# A nanobody against endosialidase, one side chain at a time

The starting design is a nanobody (VHH) set against the strands and loops of an endosialidase from Cellulosilyticum, whose sequence here may be a single domain.

Target: MAVVNEIIRVEENGALSFGNYELQEKTKVVDFEVEGRFYKAKTFYEVTKLKRDGALVYESLPGTAVHQFKVTDNGVSFEVEGNGSSQITMELEPATDYKLIISDVTVGNIRSTVSGKLSFSVDCAKEAQTVEIKKVK

Starting binder: QVQLQESGGGLVQAGGSLRLSCKASGIIVSSYAMTWYRQAPGKERELVALIDREGTIKTVDSVKGRFTISRDNVQNTVYLEMNNLKPEDTAVYYCNAGRPLLYRQYWGQGTQVTVSS

In silico complex, binder last:
């Protein structure tokens, strides 16, 4: 995997890729339109943050690069890389249980807040990781 | 149950004005990105205007300066003020509510706007 040099792009299958944690200074793309929705991406070594229509999609501290970010009716999946461990925050369905799977290993269940926030860590020190977040029925 | 109800469409002469309303129940409009779309016969649905959760407005170039989206949080209603209407604005107009990582979006039934030359 590699950093996203154009900061954000749409892949041929419709998934999003974004982030360049190798940048030394904050770089932004604003008003990136996909299917009538407007994204803002901000990225460098300290943070990668994606918003859609003014609401949080993804934030990592420190910065990461994200590939193949997909949303389905039961969850979210993506690939993530970075220089080490990153704390990831997303806004999902409020007060809802999710199963977290990192590189095909079920980590456990986590519950989003009343505002929909969900936070977890991913260690990318050795290699990029896949993340799946699946709604628990 | 979530419901979006559009109203205010109709037949108007070119150069005229209309105001569309989208009244929501089951959601709070200020918690969603609220969007007006339109679909003309034989064409794909296209974005017209959006007001996001932070109140930021986006309007497509073809209607910029003529159409204004607004939100009334007390009435839980979103409006589209349409001025200087042109025959190419003829379409069914739809209200939409969405949030980024919620797969399900909410749509109204649509209201017809017809602009005669």
């Amino acid at each position: 995997m590699a950093v996203v040099n154009e900061i954000i792009r749409v892949e041929e299958n419709g998934a999003l890729s974004f982030g360049n944690y190798e940048l030394q200074e904050k770089t932004k793309v604003v008003d990136f339109e996909v299917e009538g929705r407007f994204y803002k991406a901000k990225t460098f070594y300290e943070v990668t943050k994606l918003k859609r229509d003014g609401a949080l999609v993804y934030e990592s501290l420190p910065g990461t690069a994200v590939h193949q970010f997909k949303v389905t009716d039961n969850g979210v999946s993506f690939e993530v890389e970075g220089n080490g461990s990153s704390q990831i925050t997303m806004e999902l369905e409020p007060a809802t249980d999710y199963k977290l799977i990192i590189s095909d290993v079920t980590v456990g269940n986590i519950r989003s807040t009343v505002s929909g926030k969900l936070s977890f860590s991913v260690d990318c020190a050795k290699e990029a990781q896949t993340v799946e977040i699946k709604k628990v029925k | 149950q979530v419901q979006l109800q559009e109203s205010g469409g109709g037949l108007v002469q070119a150069g005229g004005s209309l105001r569309l309303s989208c009244k929501a129940s089951g959601i709070i409009v200020s918690s969603y990105a609220m969007t007006w779309y339109r679909q003309a016969p034989g064409k794909e649905r296209e974005l017209v205007a959006l007001i996001d959760r932070e109140g930021t407005i986006k309007t497509v170039d073809s209607v910029k300066g003529r159409f204004t989206i607004s939100r009334d949080n007390v009435q839980n209603t979103v409006y589209l003020e349409m001025n200087n209407l042109k025959p190419e604005d003829t379409a069914v107009y739809y209200c939409n509510a969405g949030r980024p990582l919620l797969y399900r979006q909410y749509w109204g039934q649509g209201t017809q706007v017809t602009v005669s030359s």

Residues are numbered sequentially along each chain, not by an antibody scheme. Every structure and binding outcome here comes from computation, and none has been measured.

The binder's CDR3 reaches a hydrophobic patch around target Val57, Phe69 and Leu92, while CDR2 lies along the target loop containing Asp53 and Gly54. Target Arg37 meets binder Thr35, Asn96 and Gln105. Each step makes one mutation in the parent, meaning the best design so far.

## The CDR2 edge and the middle of CDR3

The first step is Glu54Trp, in CDR2, where the glutamate forms a salt bridge with target Lys51 and rests against target Gly54. Relative to the parent, the mutation seems to disfavor the modelled complex. No reliable pose emerges. Tryptophan cannot pair with the lysine's charge, and its ring may be too bulky here.

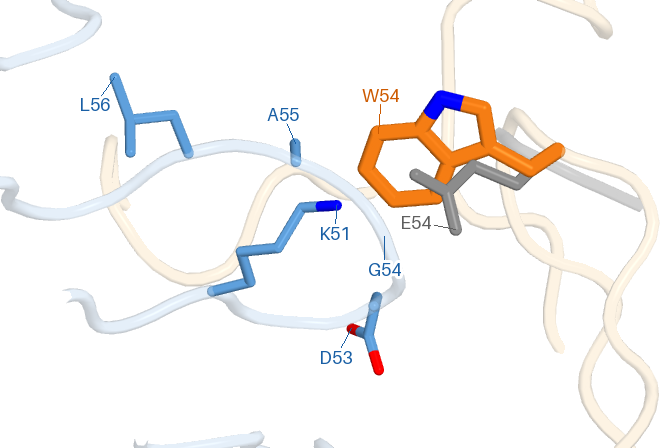
Glu54Trp laid onto the parent's pose near target Lys51 and Gly54, with the old side chain gray, the new one orange and target residues blue. The close-ups each come from a single predicted structure, whose polar contacts are dashed; the text goes by what most predictions agree on, which may be fewer bonds.

Arg99Asp changes a CDR3 residue that forms a salt bridge with target Glu91 and hydrogen-bonds through its backbone to target Arg52. When binding is computed, the mutation hurts it. The variant has no dependable placement, plausibly because an acid now faces the acidic Glu91.

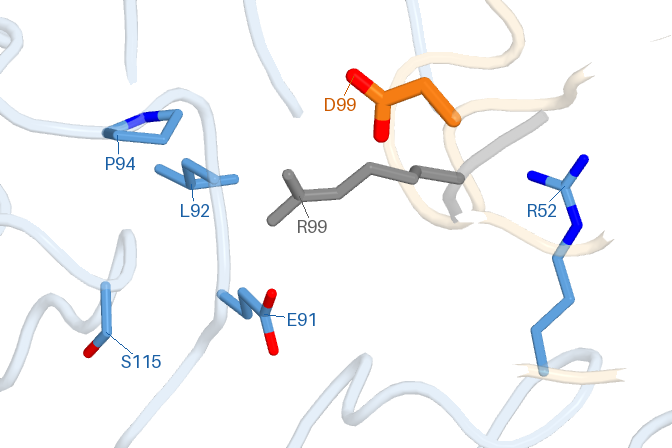
Arg99Asp with target Arg52, Glu91 and Leu92.

Leu50Thr alters a CDR2 residue that only grazes target Gly36, Arg37, Phe38 and Asp53. Carrying it, the nanobody is predicted to be a weaker binder than the parent. Its pose is uncertain, and such light contacts explain little. The leucine may support the binder's own surface.

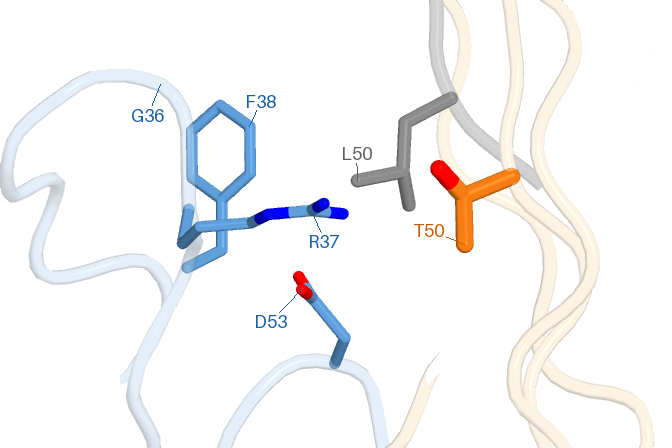
Leu50Thr with target Gly36, Arg37, Phe38 and Asp53.

Pro100Ile replaces the CDR3 proline that sits against target Arg52, Ala55 and Val57. In predicted binding, this makes the design inferior to the parent, and no convincing complex forms. Isoleucine is also nonpolar, so the missing feature may be the ring that restrains the backbone.

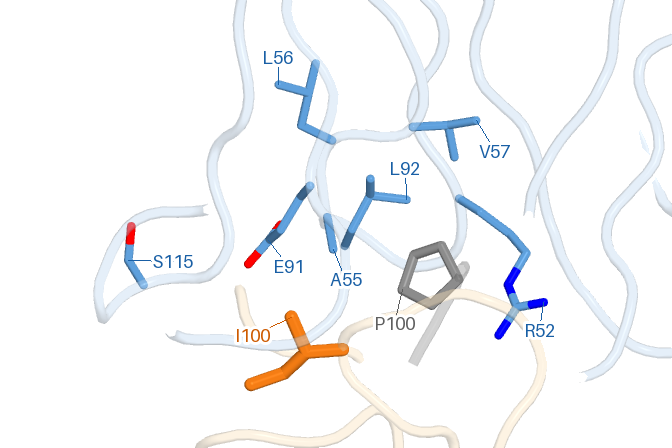
Pro100Ile laid onto the parent's pose near target Arg52, Ala55 and Val57.

Leu101Pro changes the next residue, which nestles among target Val57, Phe69, Val71, Val76, Met90, Glu91 and Leu92. With proline here, the binder is expected to underperform the parent. It finds no clear pose. Proline probably reaches too little of the hydrophobic patch and may also bend the loop.

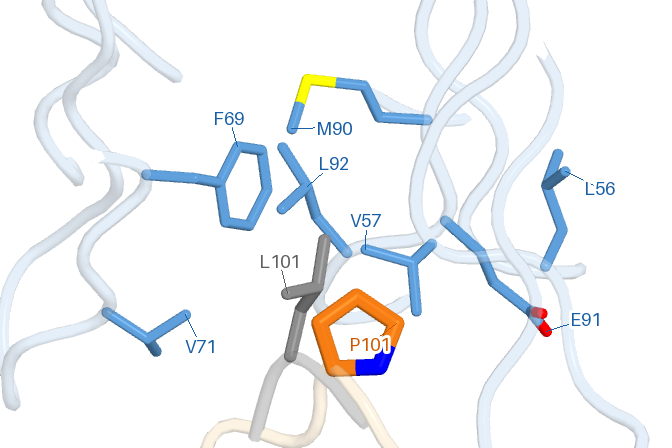
Leu101Pro laid onto the parent's pose near target Val57, Phe69, Val71 and Leu92.

## Around target Arg37

Gln105Glu acts late in CDR3, where the glutamine hydrogen-bonds to target Arg37. Relative to the parent, it seems to favor the modelled complex strongly, and the variant becomes the new parent. The hydrogen bond becomes a salt bridge. Elsewhere, binder Arg53 gains a backbone-to-backbone hydrogen bond with target Asp53, and binder Leu102 leaves target Glu93. Glutamate has nearly the shape of glutamine, so it likely adds a complementary charge without needing more room.

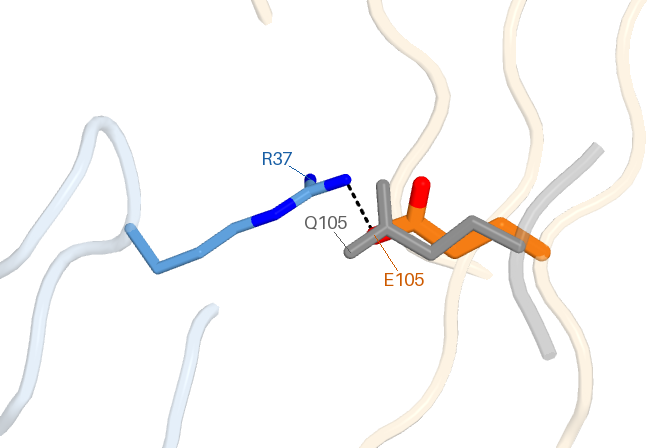
Gln105Glu with target Arg37.

Asn96Leu replaces another CDR3 residue that hydrogen-bonds to target Arg37. The computed effect is to hurt binding badly. Leucine hardly reaches the arginine, and the loop shifts: binder Arg99 gains contacts with target Leu92, Pro94 and Ser115, while binder Leu101 and Leu102 lose some packing. Arg37 apparently needs a polar partner here.

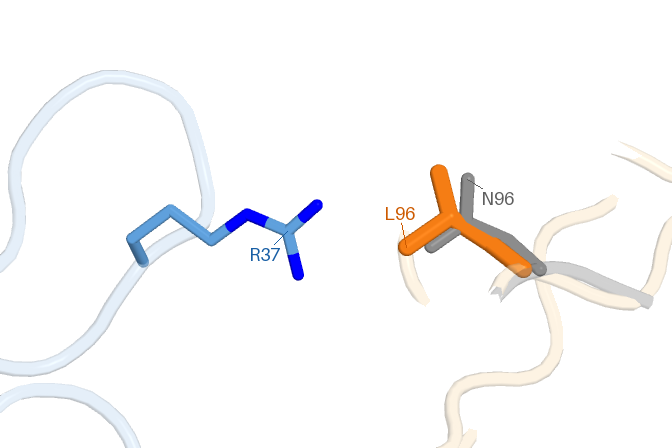
Asn96Leu with target Arg37.

## Beside target Ala55 and the hydrophobic patch

Pro100Asp puts an acid where the proline meets target Arg52, Ala55 and Val57. With it, the nanobody is predicted to be a much weaker binder than the parent. The aspartate's backbone hydrogen-bonds to target Arg52, while binder Arg99 loses its bond to that residue. The side chain touches target Leu92 and lies close to target Glu91, so repulsion probably adds to the cost of losing the ring.

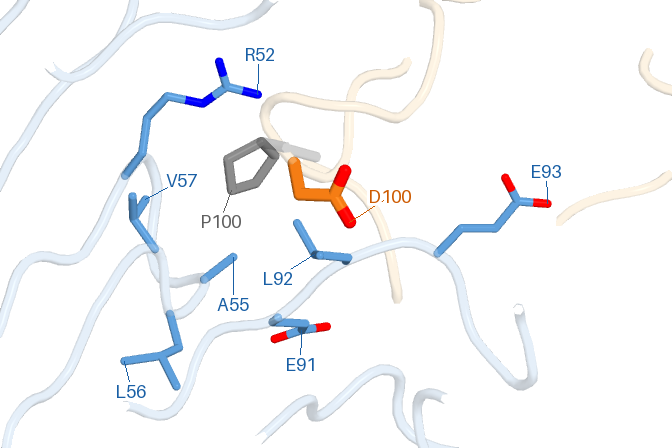
Pro100Asp with target Arg52, Glu91 and Leu92.

Arg53Gly removes a CDR2 side chain that forms a salt bridge with target Glu91. This residue also lies against target Gly54 and Ala55 and shares a backbone hydrogen bond with target Asp53. In modelled binding, the variant is far inferior to the parent, with no trustworthy pose. Glycine gives up both charge and packing, and may loosen the backbone too.

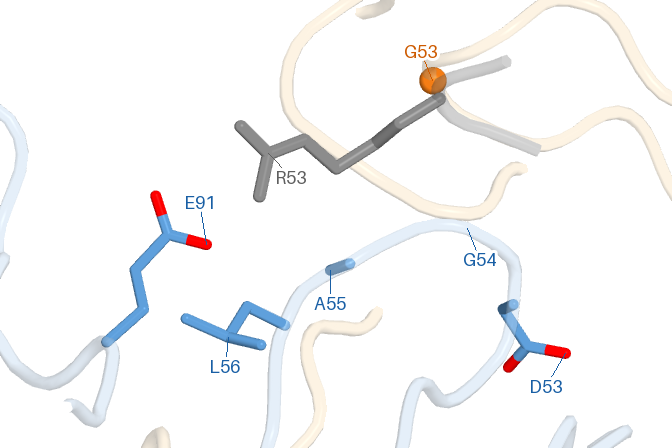
Arg53Gly with target Asp53, Gly54, Ala55 and Glu91.

Leu101Ile swaps isomers at a residue that now contacts target Val57, Phe69, Val71 and Leu92. With isoleucine, the binder is expected to fall far short of the parent. The new side chain keeps Phe69 and Val71 and adds target Val76, but loses Val57 and Leu92. Binder Pro100 also slips off target Arg52 and Val57. As with proline, shape seems to be the problem, here because isoleucine branches closer to the backbone.

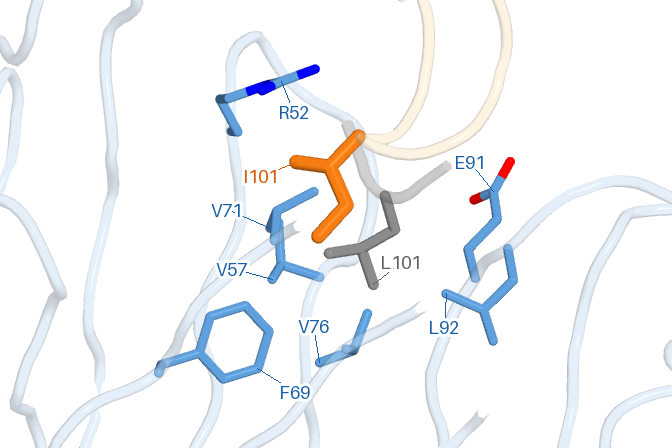
Leu101Ile with target Val57, Phe69, Val71, Val76 and Leu92.

Leu50Phe enlarges the CDR2 residue that now just brushes target Arg37 and Asp53. Relative to the parent, it seems to disfavor the modelled complex heavily, and the binder cannot be placed with confidence. Since the smaller threonine also loses, this position may need leucine's particular size, though the contacts do not show why.

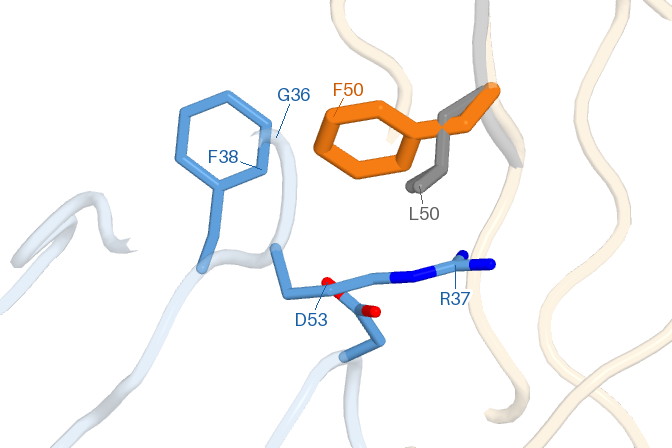
Leu50Phe laid onto the parent's pose near target Arg37 and Asp53.

Pro100Gln offers a neutral polar side chain in place of the proline against target Arg52, Ala55 and Val57. By prediction, it hurts binding severely. Yet glutamine retains all three neighbors and adds hydrogen bonds to Arg52, including its backbone, so the contacts do not account for the loss. Nonpolar, acidic and neutral polar replacements all fare worse, which points to proline's control of the loop.

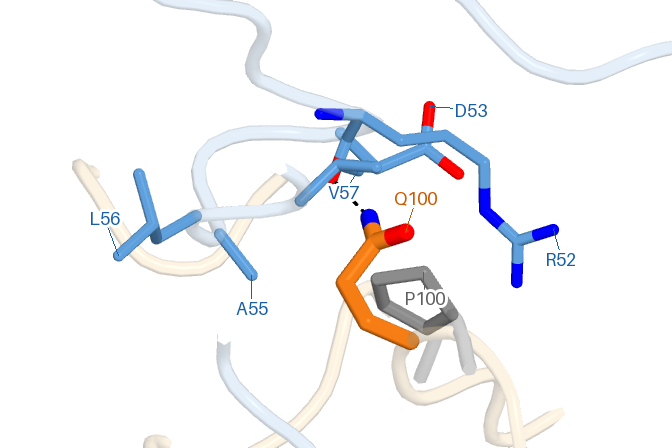
Pro100Gln with target Arg52, Ala55 and Val57.

## CDR3 near target Leu92 and Glu93

Leu102Ser shrinks a residue lying against target Asn74, Gly75, Val76, Leu92 and Tyr98. Carrying it, the nanobody is predicted to be a weaker binder than the parent. Serine touches target Glu93 instead, and binder Tyr103 loses target Glu93 and Pro94. Binder Leu101 trades target Val71 for Val76, and binder Arg99 picks up target Leu92 and Pro94. A small polar residue probably supplies too little packing in this rearranged loop.

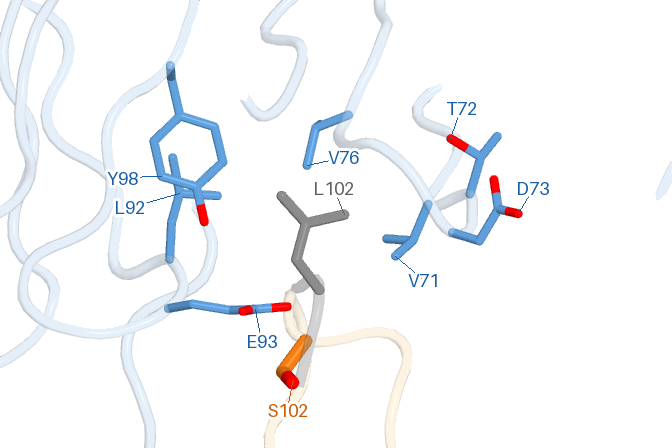
Leu102Ser with target Val76, Leu92, Glu93 and Tyr98.

Arg99Asn takes the charge from the residue that pairs with target Glu91 and bonds through its backbone to target Arg52. In computed binding, the design is far inferior to the parent and has no settled pose. Repulsion alone therefore seems insufficient to explain the aspartate result. Both replacements lack arginine's reach and positive charge.

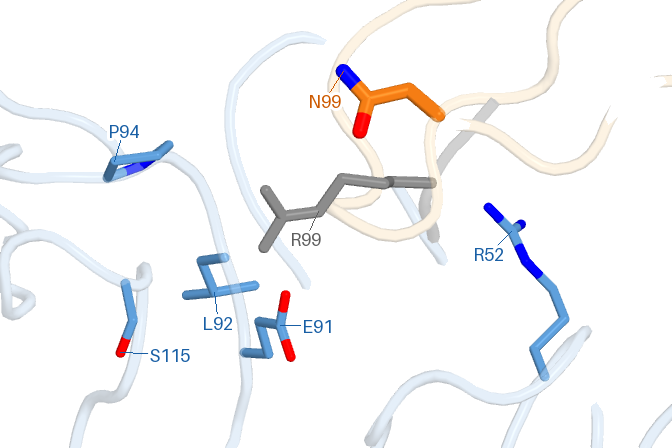
Arg99Asn with target Arg52, Glu91 and Leu92.

Leu102Ile moves the branch point of the leucine that meets target Asn74, Gly75, Val76, Leu92 and Tyr98. With it, the binder is expected to outbind the parent, and it becomes the new parent. Like serine, isoleucine contacts target Glu93, while binder Leu101 loses target Val71. This time, however, binder Tyr103 moves from target Glu93 and Pro94 onto target Val71, Thr72 and Asp73. The benefit may come from retaining nonpolar bulk while letting the tyrosine settle there.

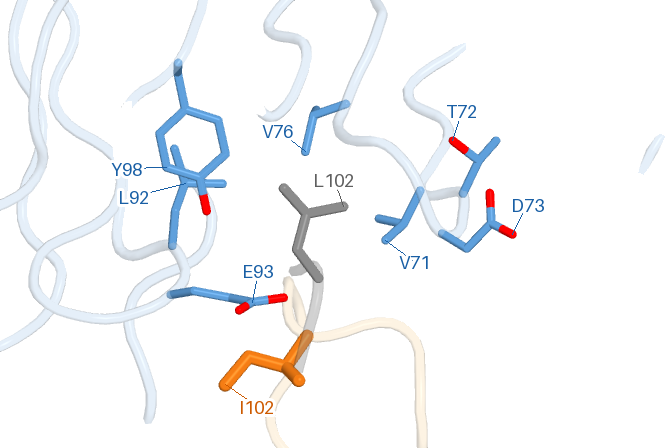
Leu102Ile with target Val71, Thr72, Asp73, Leu92 and Glu93.

## Charged residues near target Arg37 and Asp31

Gly98Asp adds a side chain at a CDR3 position that scarcely touches target Arg37 and Arg52. Relative to the parent, it seems to leave the modelled association essentially unaffected, so it is not kept. Aspartate forms salt bridges with both arginines, but it sits near target Asp53, and binder Thr35 loses its hydrogen bond to Arg37. The gains and costs plausibly cancel.

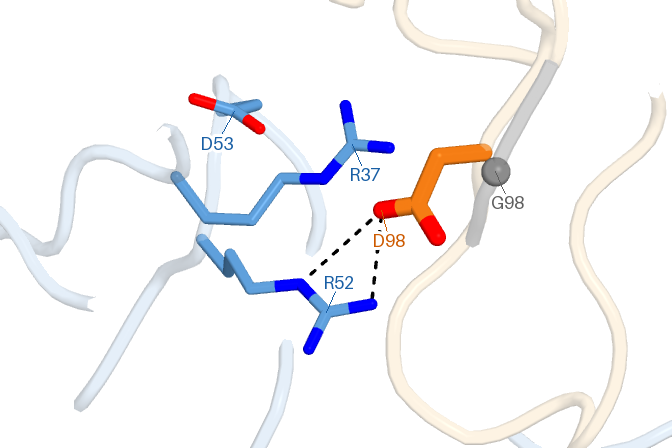
Gly98Asp with target Arg37, Arg52 and Asp53.

Lys58Asn changes a CDR2 residue that forms a salt bridge with target Asp31 and leans on target Phe38. The mutation is computed to hurt binding. Asparagine keeps the Phe38 contact but not the salt bridge, which suggests that the charge pair contributes.

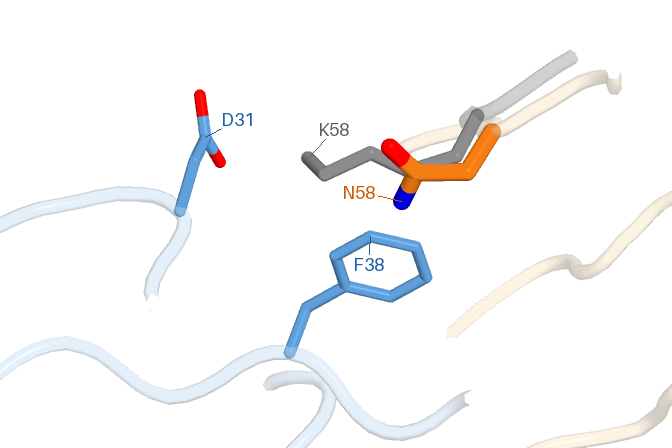
Lys58Asn with target Asp31 and Phe38.

## What the target asks of a binder

The best design carries Gln105Glu+Leu102Ile. It is predicted to bind far better than the starting design, with moderate confidence in the modelled interface.

Final binder: QVQLQESGGGLVQAGGSLRLSCKASGIIVSSYAMTWYRQAPGKERELVALIDREGTIKTVDSVKGRFTISRDNVQNTVYLEMNNLKPEDTAVYYCNAGRPLIYREYWGQGTQVTVSS

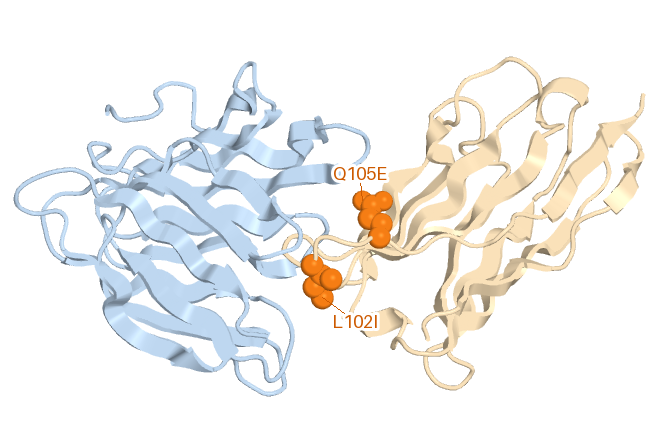
The whole final complex, with the target pale blue, the binder pale orange and the side chains that differ from the start as orange spheres.

The predictions favor a precisely shaped CDR3 on the hydrophobic patch. Binder Pro100 lies against target Ala55 and Val57, and binder Leu101 reaches target Val57, Phe69, Met90 and Leu92. Isoleucine is preferred at binder position 102, with the neighboring Tyr103 resting on target Val71, Thr72 and Asp73.

Around this core, they favor matched polar partners. Target Arg37 takes an acid at binder position 105, the largest predicted gain, and a hydrogen bond from binder Asn96. In CDR2, binder Arg53, Glu54 and Lys58 pair with target Glu91, Lys51 and Asp31, respectively. Arginine is also preferred at binder position 99, although in the final model it bonds to target Arg52 and the backbone of target Leu92 instead of pairing with Glu91.

The predictions argue against removing these charges, putting acids near target Glu91, making binder position 96 nonpolar, or shrinking position 102 to serine. They also discourage replacing binder Pro100, Leu101 or the lightly contacting Leu50. Extra hydrogen bonds or salt bridges, as at binder positions 100 and 98, do not by themselves improve predicted binding.